# An antibody Fv against a Shouchella DUF3006 protein

Target, a DUF3006 domain-containing protein from Shouchella: MMRFKAVVDRIEEDIATITIKDSDTEYEIRKSELPEGSQEGHWLLVEISDGIVKGIEKDLQETEAAKMRIQEKRAKLNTGNKSKFKK

Starting Fv: VH: EVQLVESGGGLVQPGGSLRLSCATSGYTFSGRYIHWMRQAPGKGLEWVAGIHPNLGTTSHNQRFMDRFTISVDKSTSTAYMQMNSLRAEDTAVYYCARGRGIVTLNLPPPLAVWGQGTLVTVSS VL: DIQMTQSPSSLSASVGDRVTITCRASQDISNNLNWYQQKPGKAPKLLIYYADSLESGVPSRFSGSGSGTDYTLTISSLQPEDFATYYCQQNENTPYTFGQGTKVEIK

Modelled complex:
């Protein structure tokens, strides 16, 4: 069983497209199969075993890290501080 | 149009080797599992193995793991099955297939898109 | 390994007949059961997935039913183009196994 970070790329009607981090792998899955409240730009932890998607959980830490990275880039244009955030 | 085309079958002597190819087009190759099945003449279907090209994850029918290995080449959108130490009972048409596009939690996708198959004959 | 047993192994029927093919799993497969049609010289074609879901483009005369270990493919009114061999397959557990097939002949 392997765990992957993924991001909700888009949601169109009842189908969500999620993209695995550091790859061009996309999965289409019904929105109802995602954790409640999942939205575009949210990060997920996806478990895969024997070719089967076994579980999808929210990755709140990665979601917040992505938001902070954007905020720190805007602040860097003004002040020069760097983000220590990784992932 | 999603297409899968198998090649590399042929006549080989017992103990020999062959590499089968599954050339794919019409979808993002790296994002979907590719499965191999086989069908002996006049017999039923048998699942052999599957591979996710980008994630590198594999699933195997343990009956074949010691002789058959699967791999991918993402730059050519092609999956491979290397078959070694071939025996007469490996004579079959070999198919590759891809699952339905939309995944369902805890369920493997049914095999919706199949190639036309390539024949492997193992005979002295 | 989960064994899949189809019944009957072959049958002959007339155009317009109702045809029923059964598939029994050696253990509960929780509706993870697919049906395929295969004509001579051709690759299998997916008809039914998850026991009762009809694949796009498949005529509505095909239907699937069942649960647990017992599953059924029904053709409500057999047509000449339905001459083929039919296979069930479970994808509950690896290795994913197929039934031995049911040959349907039109007479």

Binder residues carry HC (heavy chain) or LC (light chain) and are numbered sequentially along each chain; unprefixed residues belong to the target. All structures and outcomes were computed by structure prediction, and none was measured.

The site comprised strand residues F4, I15, I20, E26–R30, I48 and I52–I56, loops S23–T25 and D50–G51, and helical E33. Initially, CDR-H1 and CDR-H2 met the loops and the F4/I20/Y27 patch, while CDR-H3 made backbone hydrogen bonds with E28 and V53. Each mutant was built on, and compared with, the incumbent, the best design so far.

## 1. HC positions 30, 33, 54 and 104

The swaps were S to R at position 30, Y to F at 33, N to R at 54 and T to S at 104. HC S30 had hydrogen-bonded to D24, HC N54 to D24 and T25, and HC Y33 to the G51 backbone; HC T104 grazed E33 and V53.

Predicted binding suffered badly. No reliable pose emerged, so lost hydrogen bonds were only a possible cause, and no single swap could be blamed.

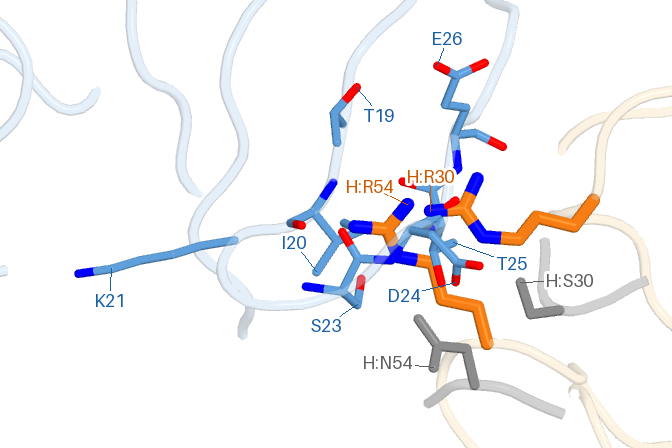
HC N to R at 54 and S to R at 30, laid onto the earlier pose near S23–E26, with old side chains gray, new ones orange and target residues blue. Here and below, any dashes link polar atoms that lie close in one sampled model; a bond that most other predictions lack is treated as absent in the text.

## 2. HC position 55

The swap was L to F at position 55, where leucine had rested against F4, I20 and Y27.

The modelled interaction gained strength, and this mutant became the incumbent. HC F55 met F4 and I48, while HC L105 gained contact with E33 and HC Y33 lost its hydrogen bond to G51. A broad ring probably suited this hydrophobic, partly aromatic patch better.

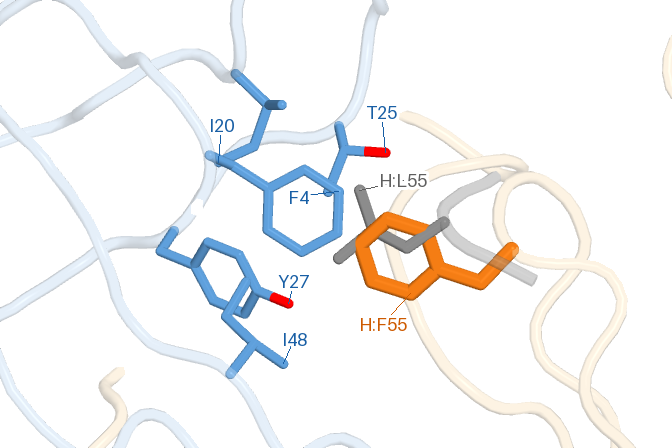
HC L to F at 55, with F4, I20, Y27 and I48.

## 3. HC position 104

The swap was T to K at position 104, whose threonine had only brushed E33 and V53.

It severely compromised predicted affinity. Lysine formed no salt bridge with E33, and neighboring HC V103 lost its packing against Y27 and I29. CDR-H3 may have been unsettled in this background.

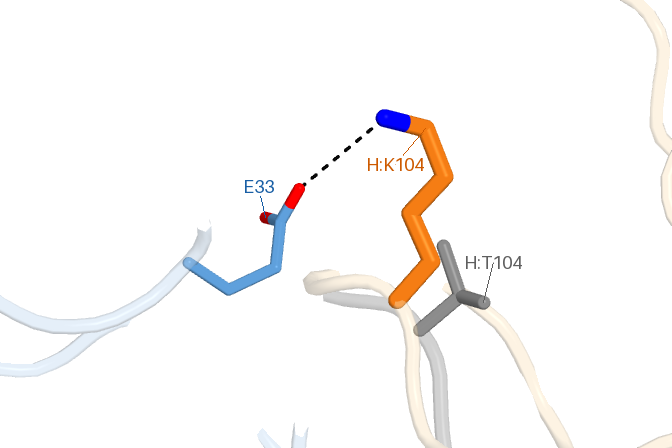
HC T to K at 104, beside E33.

## 4. HC position 106

The swap was N to G at position 106. Asparagine had lain against K54 and shared a backbone hydrogen bond with V53.

The mutant was predicted to associate far less readily than the incumbent. The backbone bond survived, but the K54 contact went. That loss, or glycine's flexibility, may have been more than this version of the interface could absorb.

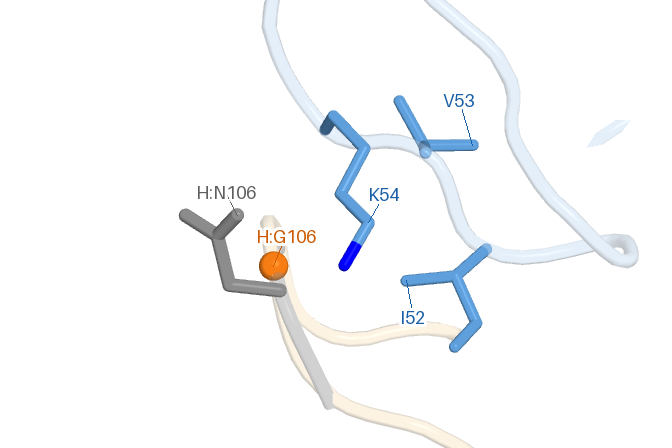
HC N to G at 106, with I52–K54.

## 5. HC position 104

The swap was T to S at position 104, removing a methyl group from a residue lightly touching E33 and V53.

Computed binding fell sharply. Serine still skimmed E33 but no longer V53, a change too small to explain the result. Threonine's branching may have helped shape the loop here.

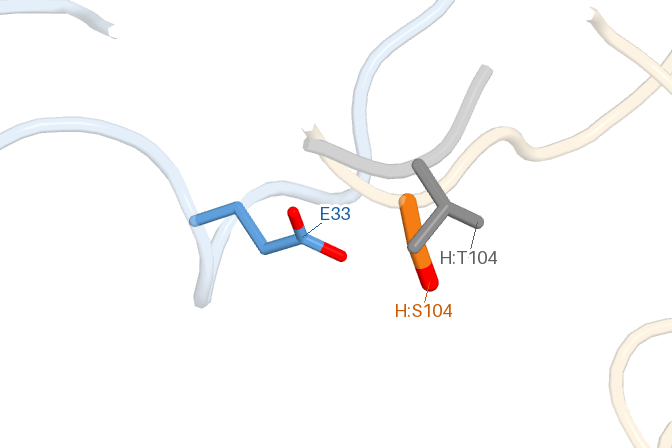
HC T to S at 104, beside E33.

## 6. HC position 107

The swap was L to A at position 107, where leucine had made only glancing contact with I52.

The predicted effect was strongly detrimental. Alanine kept that contact and LC S53 even gained a hydrogen bond to R30, so the contacts did not explain the drop.

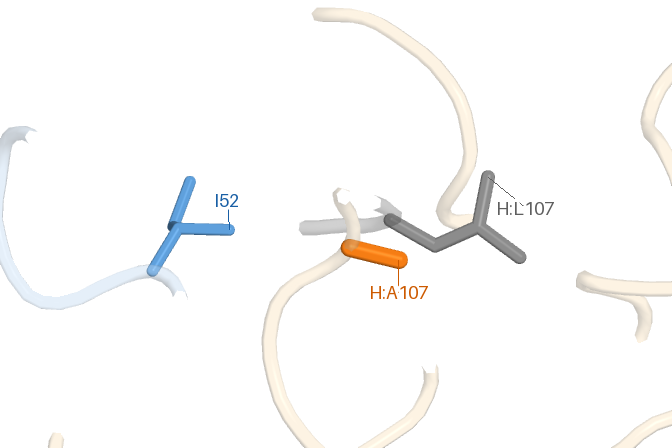
HC L to A at 107, beside I52.

## 7. HC position 31

The swap was G to K at position 31. Glycine had scarcely reached T25 and E26.

Modelled binding suffered greatly, although lysine lay against D24 and E26 and formed a salt bridge with the latter. Exposed ion pairs often repay little of their desolvation cost, but the penalty itself remained unexplained.

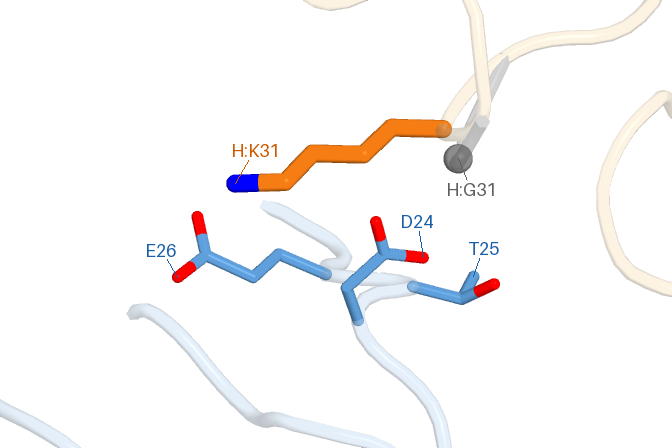
HC G to K at 31, with D24–E26.

## 8. HC position 105

The swap was L to K at position 105. Leucine had nestled among I29, E33, V53, G55 and I56, with its backbone hydrogen-bonded to E33.

The predicted interaction lost much of its strength, and no dependable pose was found. Placing a charge in this largely nonpolar niche was the likely problem, despite the nearby glutamate.

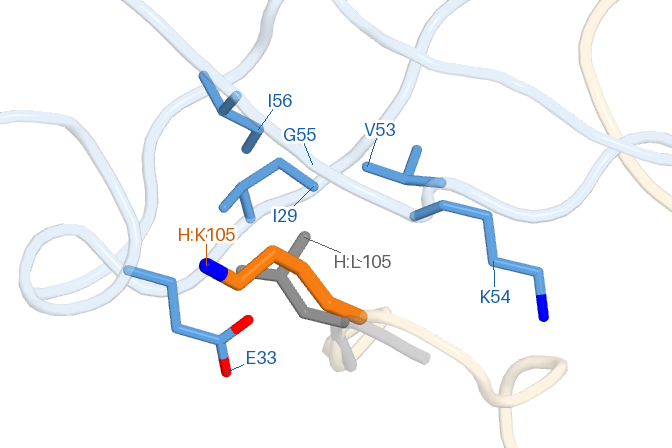
HC L to K at 105, with I29, E33 and V53–I56.

## 9. HC positions 31, 54, 57 and 101

The swaps were G to Y at position 31, N to G at 54, T to V at 57 and G to R at 101. HC G31 had grazed T25 and E26, and HC G101 had grazed E28. HC N54 hydrogen-bonded to S23, D24 and T25, while HC T57 had no consistent partner.

Together they boosted predicted affinity, and all were carried into the new incumbent. HC Y31 covered D24–E26, HC V57 met D50, and HC R101 formed a salt bridge with E28. HC G54 gave up the asparagine's hydrogen bonds, but HC S30 gained one to the D24 backbone. Broader coverage and charge pairing plausibly helped, though no swap was isolated.

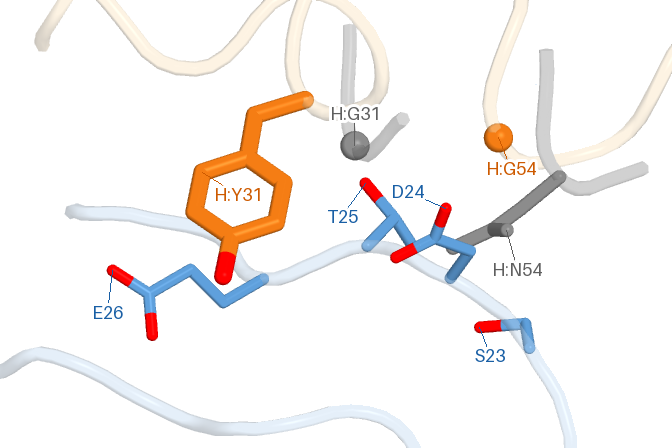
HC G to Y at 31 and N to G at 54, with S23–E26.

## 10. HC position 55

The swap was F to I at position 55. By now the ring touched F4, I20, S23, T25, Y27, I48 and G51.

The mutant was expected to associate less readily than the incumbent. Isoleucine reached only T25 and I48. As with leucine, hydrophobicity without the ring's breadth seemed insufficient.

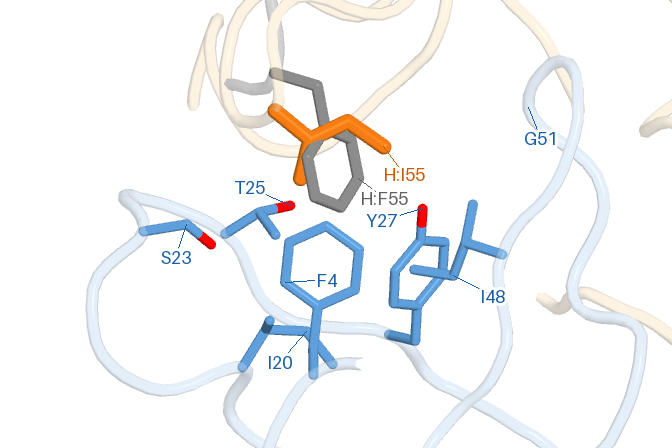
HC F to I at 55, with F4, I20, T25, Y27 and I48.

## 11. HC position 104

T to K at position 104 was tried in the current background, where threonine still brushed E33 and V53.

Predicted binding was essentially flat, and the incumbent stayed. Lysine grazed E33, and HC R32 lost a hydrogen bond to the E26 backbone. This time HC V103 kept its packing, suggesting that the swaps of mutant 9 had made the interface more forgiving.

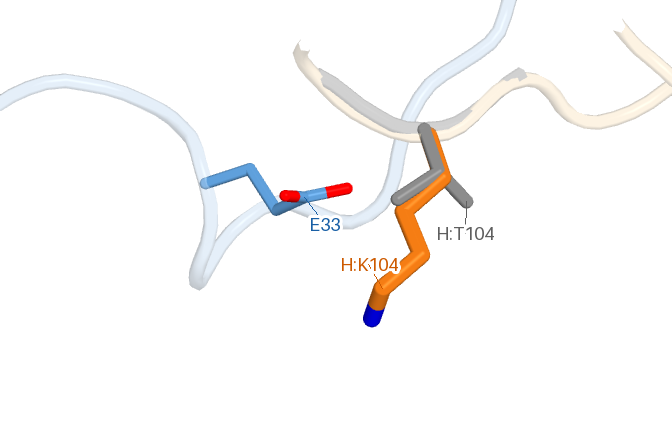
HC T to K at 104, beside E33.

## 12. HC positions 31, 54, 104 and 106

The swaps were Y to G at position 31, G to N at 54, T to S at 104 and N to G at 106. HC Y31 had covered D24–E26, HC N106 contacted V53 and K54, and HC G54 and HC T104 touched the target only lightly.

The computed effect was highly detrimental. HC N54 recovered its hydrogen bonds, but the packing from positions 31 and 106 vanished, as did the hold of HC S30 on D24. Weakening two regions at once may have been too much.

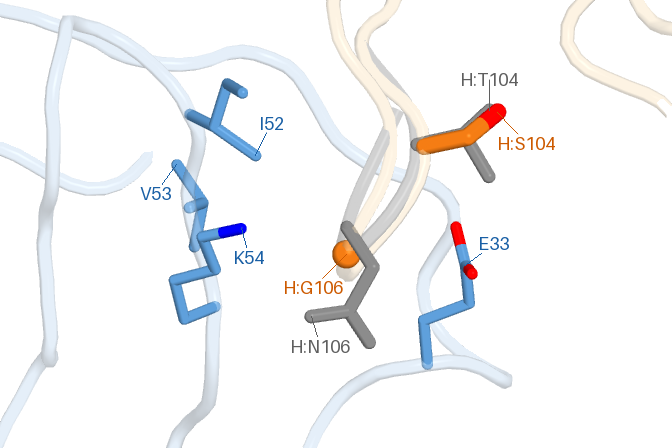
HC N to G at 106 and T to S at 104, with E33 and I52–K54.

## 13. HC position 106

N to G at position 106 was made alone, again removing the side chain that lay against K54.

Predicted binding was about unchanged, and the incumbent was retained. The backbone bond to V53 persisted. Unlike in mutant 4, the side chain appeared dispensable, presumably because other contacts now supported the complex.

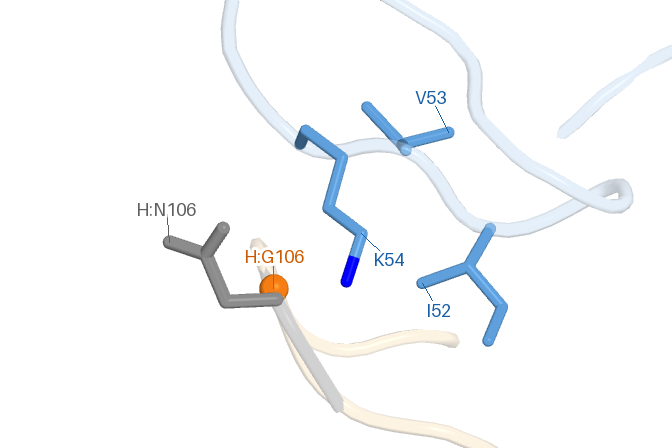
HC N to G at 106, with I52–K54.

## 14. HC positions 54, 55, 102 and 107

The swaps were G to N at position 54, F to L at 55, I to P at 102 and L to P at 107. HC F55 had filled the patch around F4, and HC I102 leaned on I15. HC G54 skimmed D24 and T25, and HC L107 skimmed I52.

The modelled interaction weakened drastically, leaving no trustworthy pose. The prolines may have distorted CDR-H3, compounding the loss of the ring, but the contributions could not be separated.

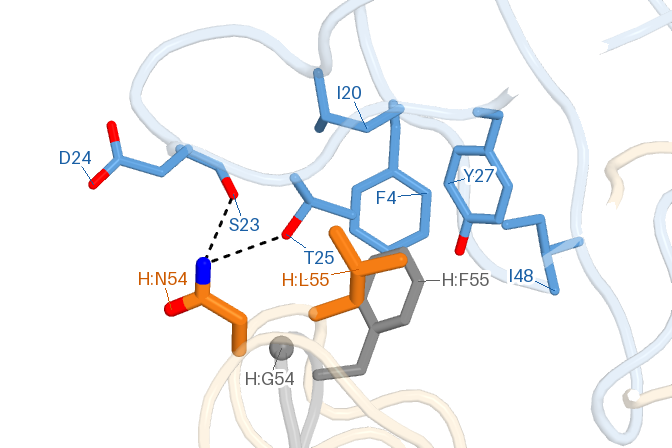
HC F to L at 55 and G to N at 54, with F4, I20, S23–T25, Y27 and I48.

## 15. HC position 107

The swap was L to K at position 107, where leucine remained at the fringe of I52.

It raised predicted affinity, and this mutant became the incumbent. Lysine likewise only grazed I52, and HC R32 lost its bond to the E26 backbone, so contacts did not explain the gain. A long side chain, which alanine lacked, may have supported the loop, with the positive charge suiting an acidic target.

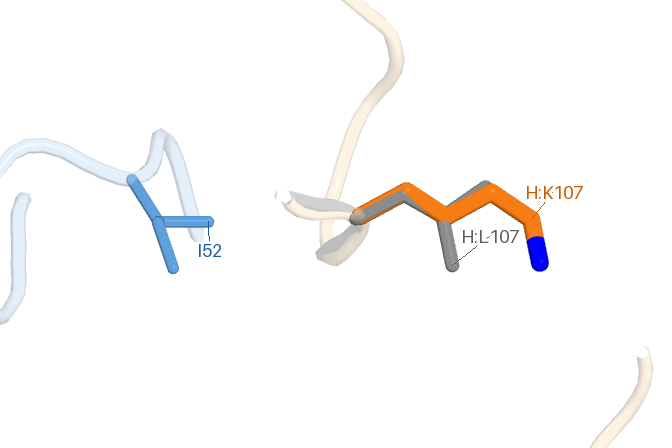
HC L to K at 107, beside I52.

## 16. HC position 31

The swap was Y to F at position 31, removing the hydroxyl from the ring over D24–E26.

The mutant was predicted to associate about as readily as the incumbent, which stayed. Phenylalanine covered the same residues, suggesting that the hydroxyl added little.

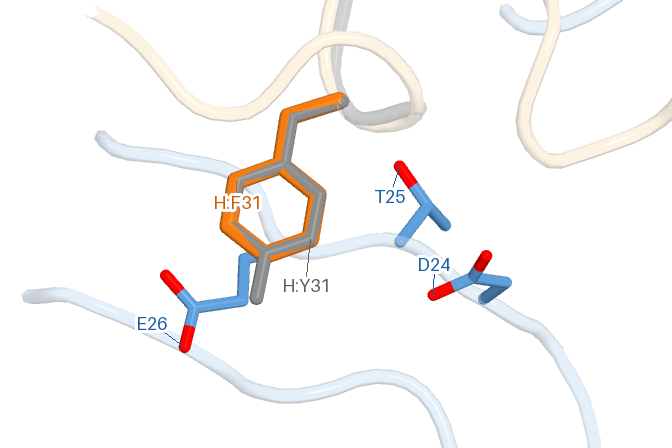
HC Y to F at 31, with D24–E26.

## 17. HC positions 31, 32, 54 and 106

The swaps were Y to W at position 31, R to W at 32, G to F at 54 and N to D at 106. HC Y31 had covered D24–E26, HC R32 paired with E28, HC G54 skirted D24 and T25, and HC N106 bonded to the backbones of V53 and K54.

Computed binding dropped steeply. HC W31 moved to I20, T25 and I48, HC F54 reached F4, and HC W32 found no stable partner. HC D106 formed a salt bridge with K54, but HC S30 lost D24. The added bulk probably shifted the binder off its seat.

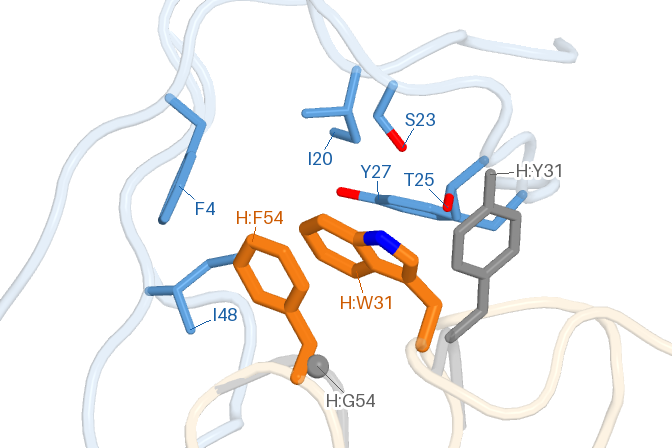
HC Y to W at 31 and G to F at 54, with the old binder laid onto the new pose near F4, I20, T25 and I48.

## What the target wants

The best design was mutant 15, predicted to bind far better than the start, with a confidently modelled interface. It carried HC Y31, HC G54, HC F55, HC V57, HC R101 and HC K107.

Final Fv: VH: EVQLVESGGGLVQPGGSLRLSCATSGYTFSYRYIHWMRQAPGKGLEWVAGIHPGFGVTSHNQRFMDRFTISVDKSTSTAYMQMNSLRAEDTAVYYCARGRRIVTLNKPPPLAVWGQGTLVTVSS VL: DIQMTQSPSSLSASVGDRVTITCRASQDISNNLNWYQQKPGKAPKLLIYYADSLESGVPSRFSGSGSGTDYTLTISSLQPEDFATYYCQQNENTPYTFGQGTKVEIK

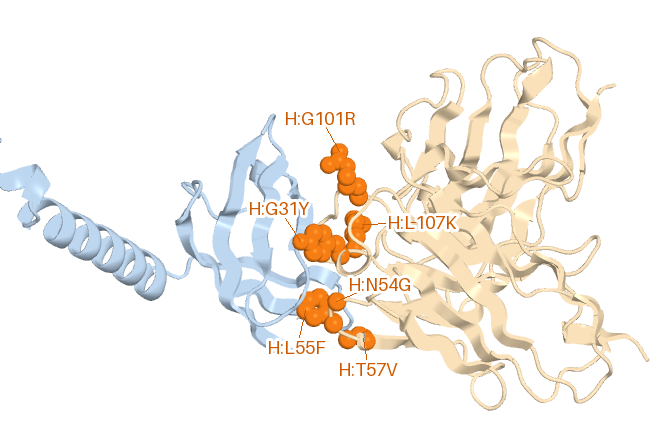
The final complex, with the target pale blue, the binder pale orange and side chains that differ from the start as orange spheres.

The predictions favored two hydrophobic anchors: phenylalanine at HC 55 against F4, Y27 and I48, and leucine at HC 105 against V53–I56. Backbone hydrogen bonds from HC V103 to E28 and from HC N106 to V53 fastened CDR-H3 to the strands. Around this core, the favored design had tyrosine or phenylalanine at HC 31 over D24–E26, glycine at HC 54 and valine at HC 57, although these arrived as a group. HC R32 and HC R101 paired with E28, and HC S30 and HC K74 held D24. Lysine at HC 107 was favored for reasons the contacts left unclear.

The predictions argued against smaller aliphatic residues at HC 55, lysine at HC 31 or HC 105, and alanine at HC 107. Combinations that put prolines in CDR-H3 or crowded large rings around HC 31 and HC 54 also fared poorly. HC T104 and HC N106 were safest kept, since they tolerated swaps only in the later background and gained nothing from them.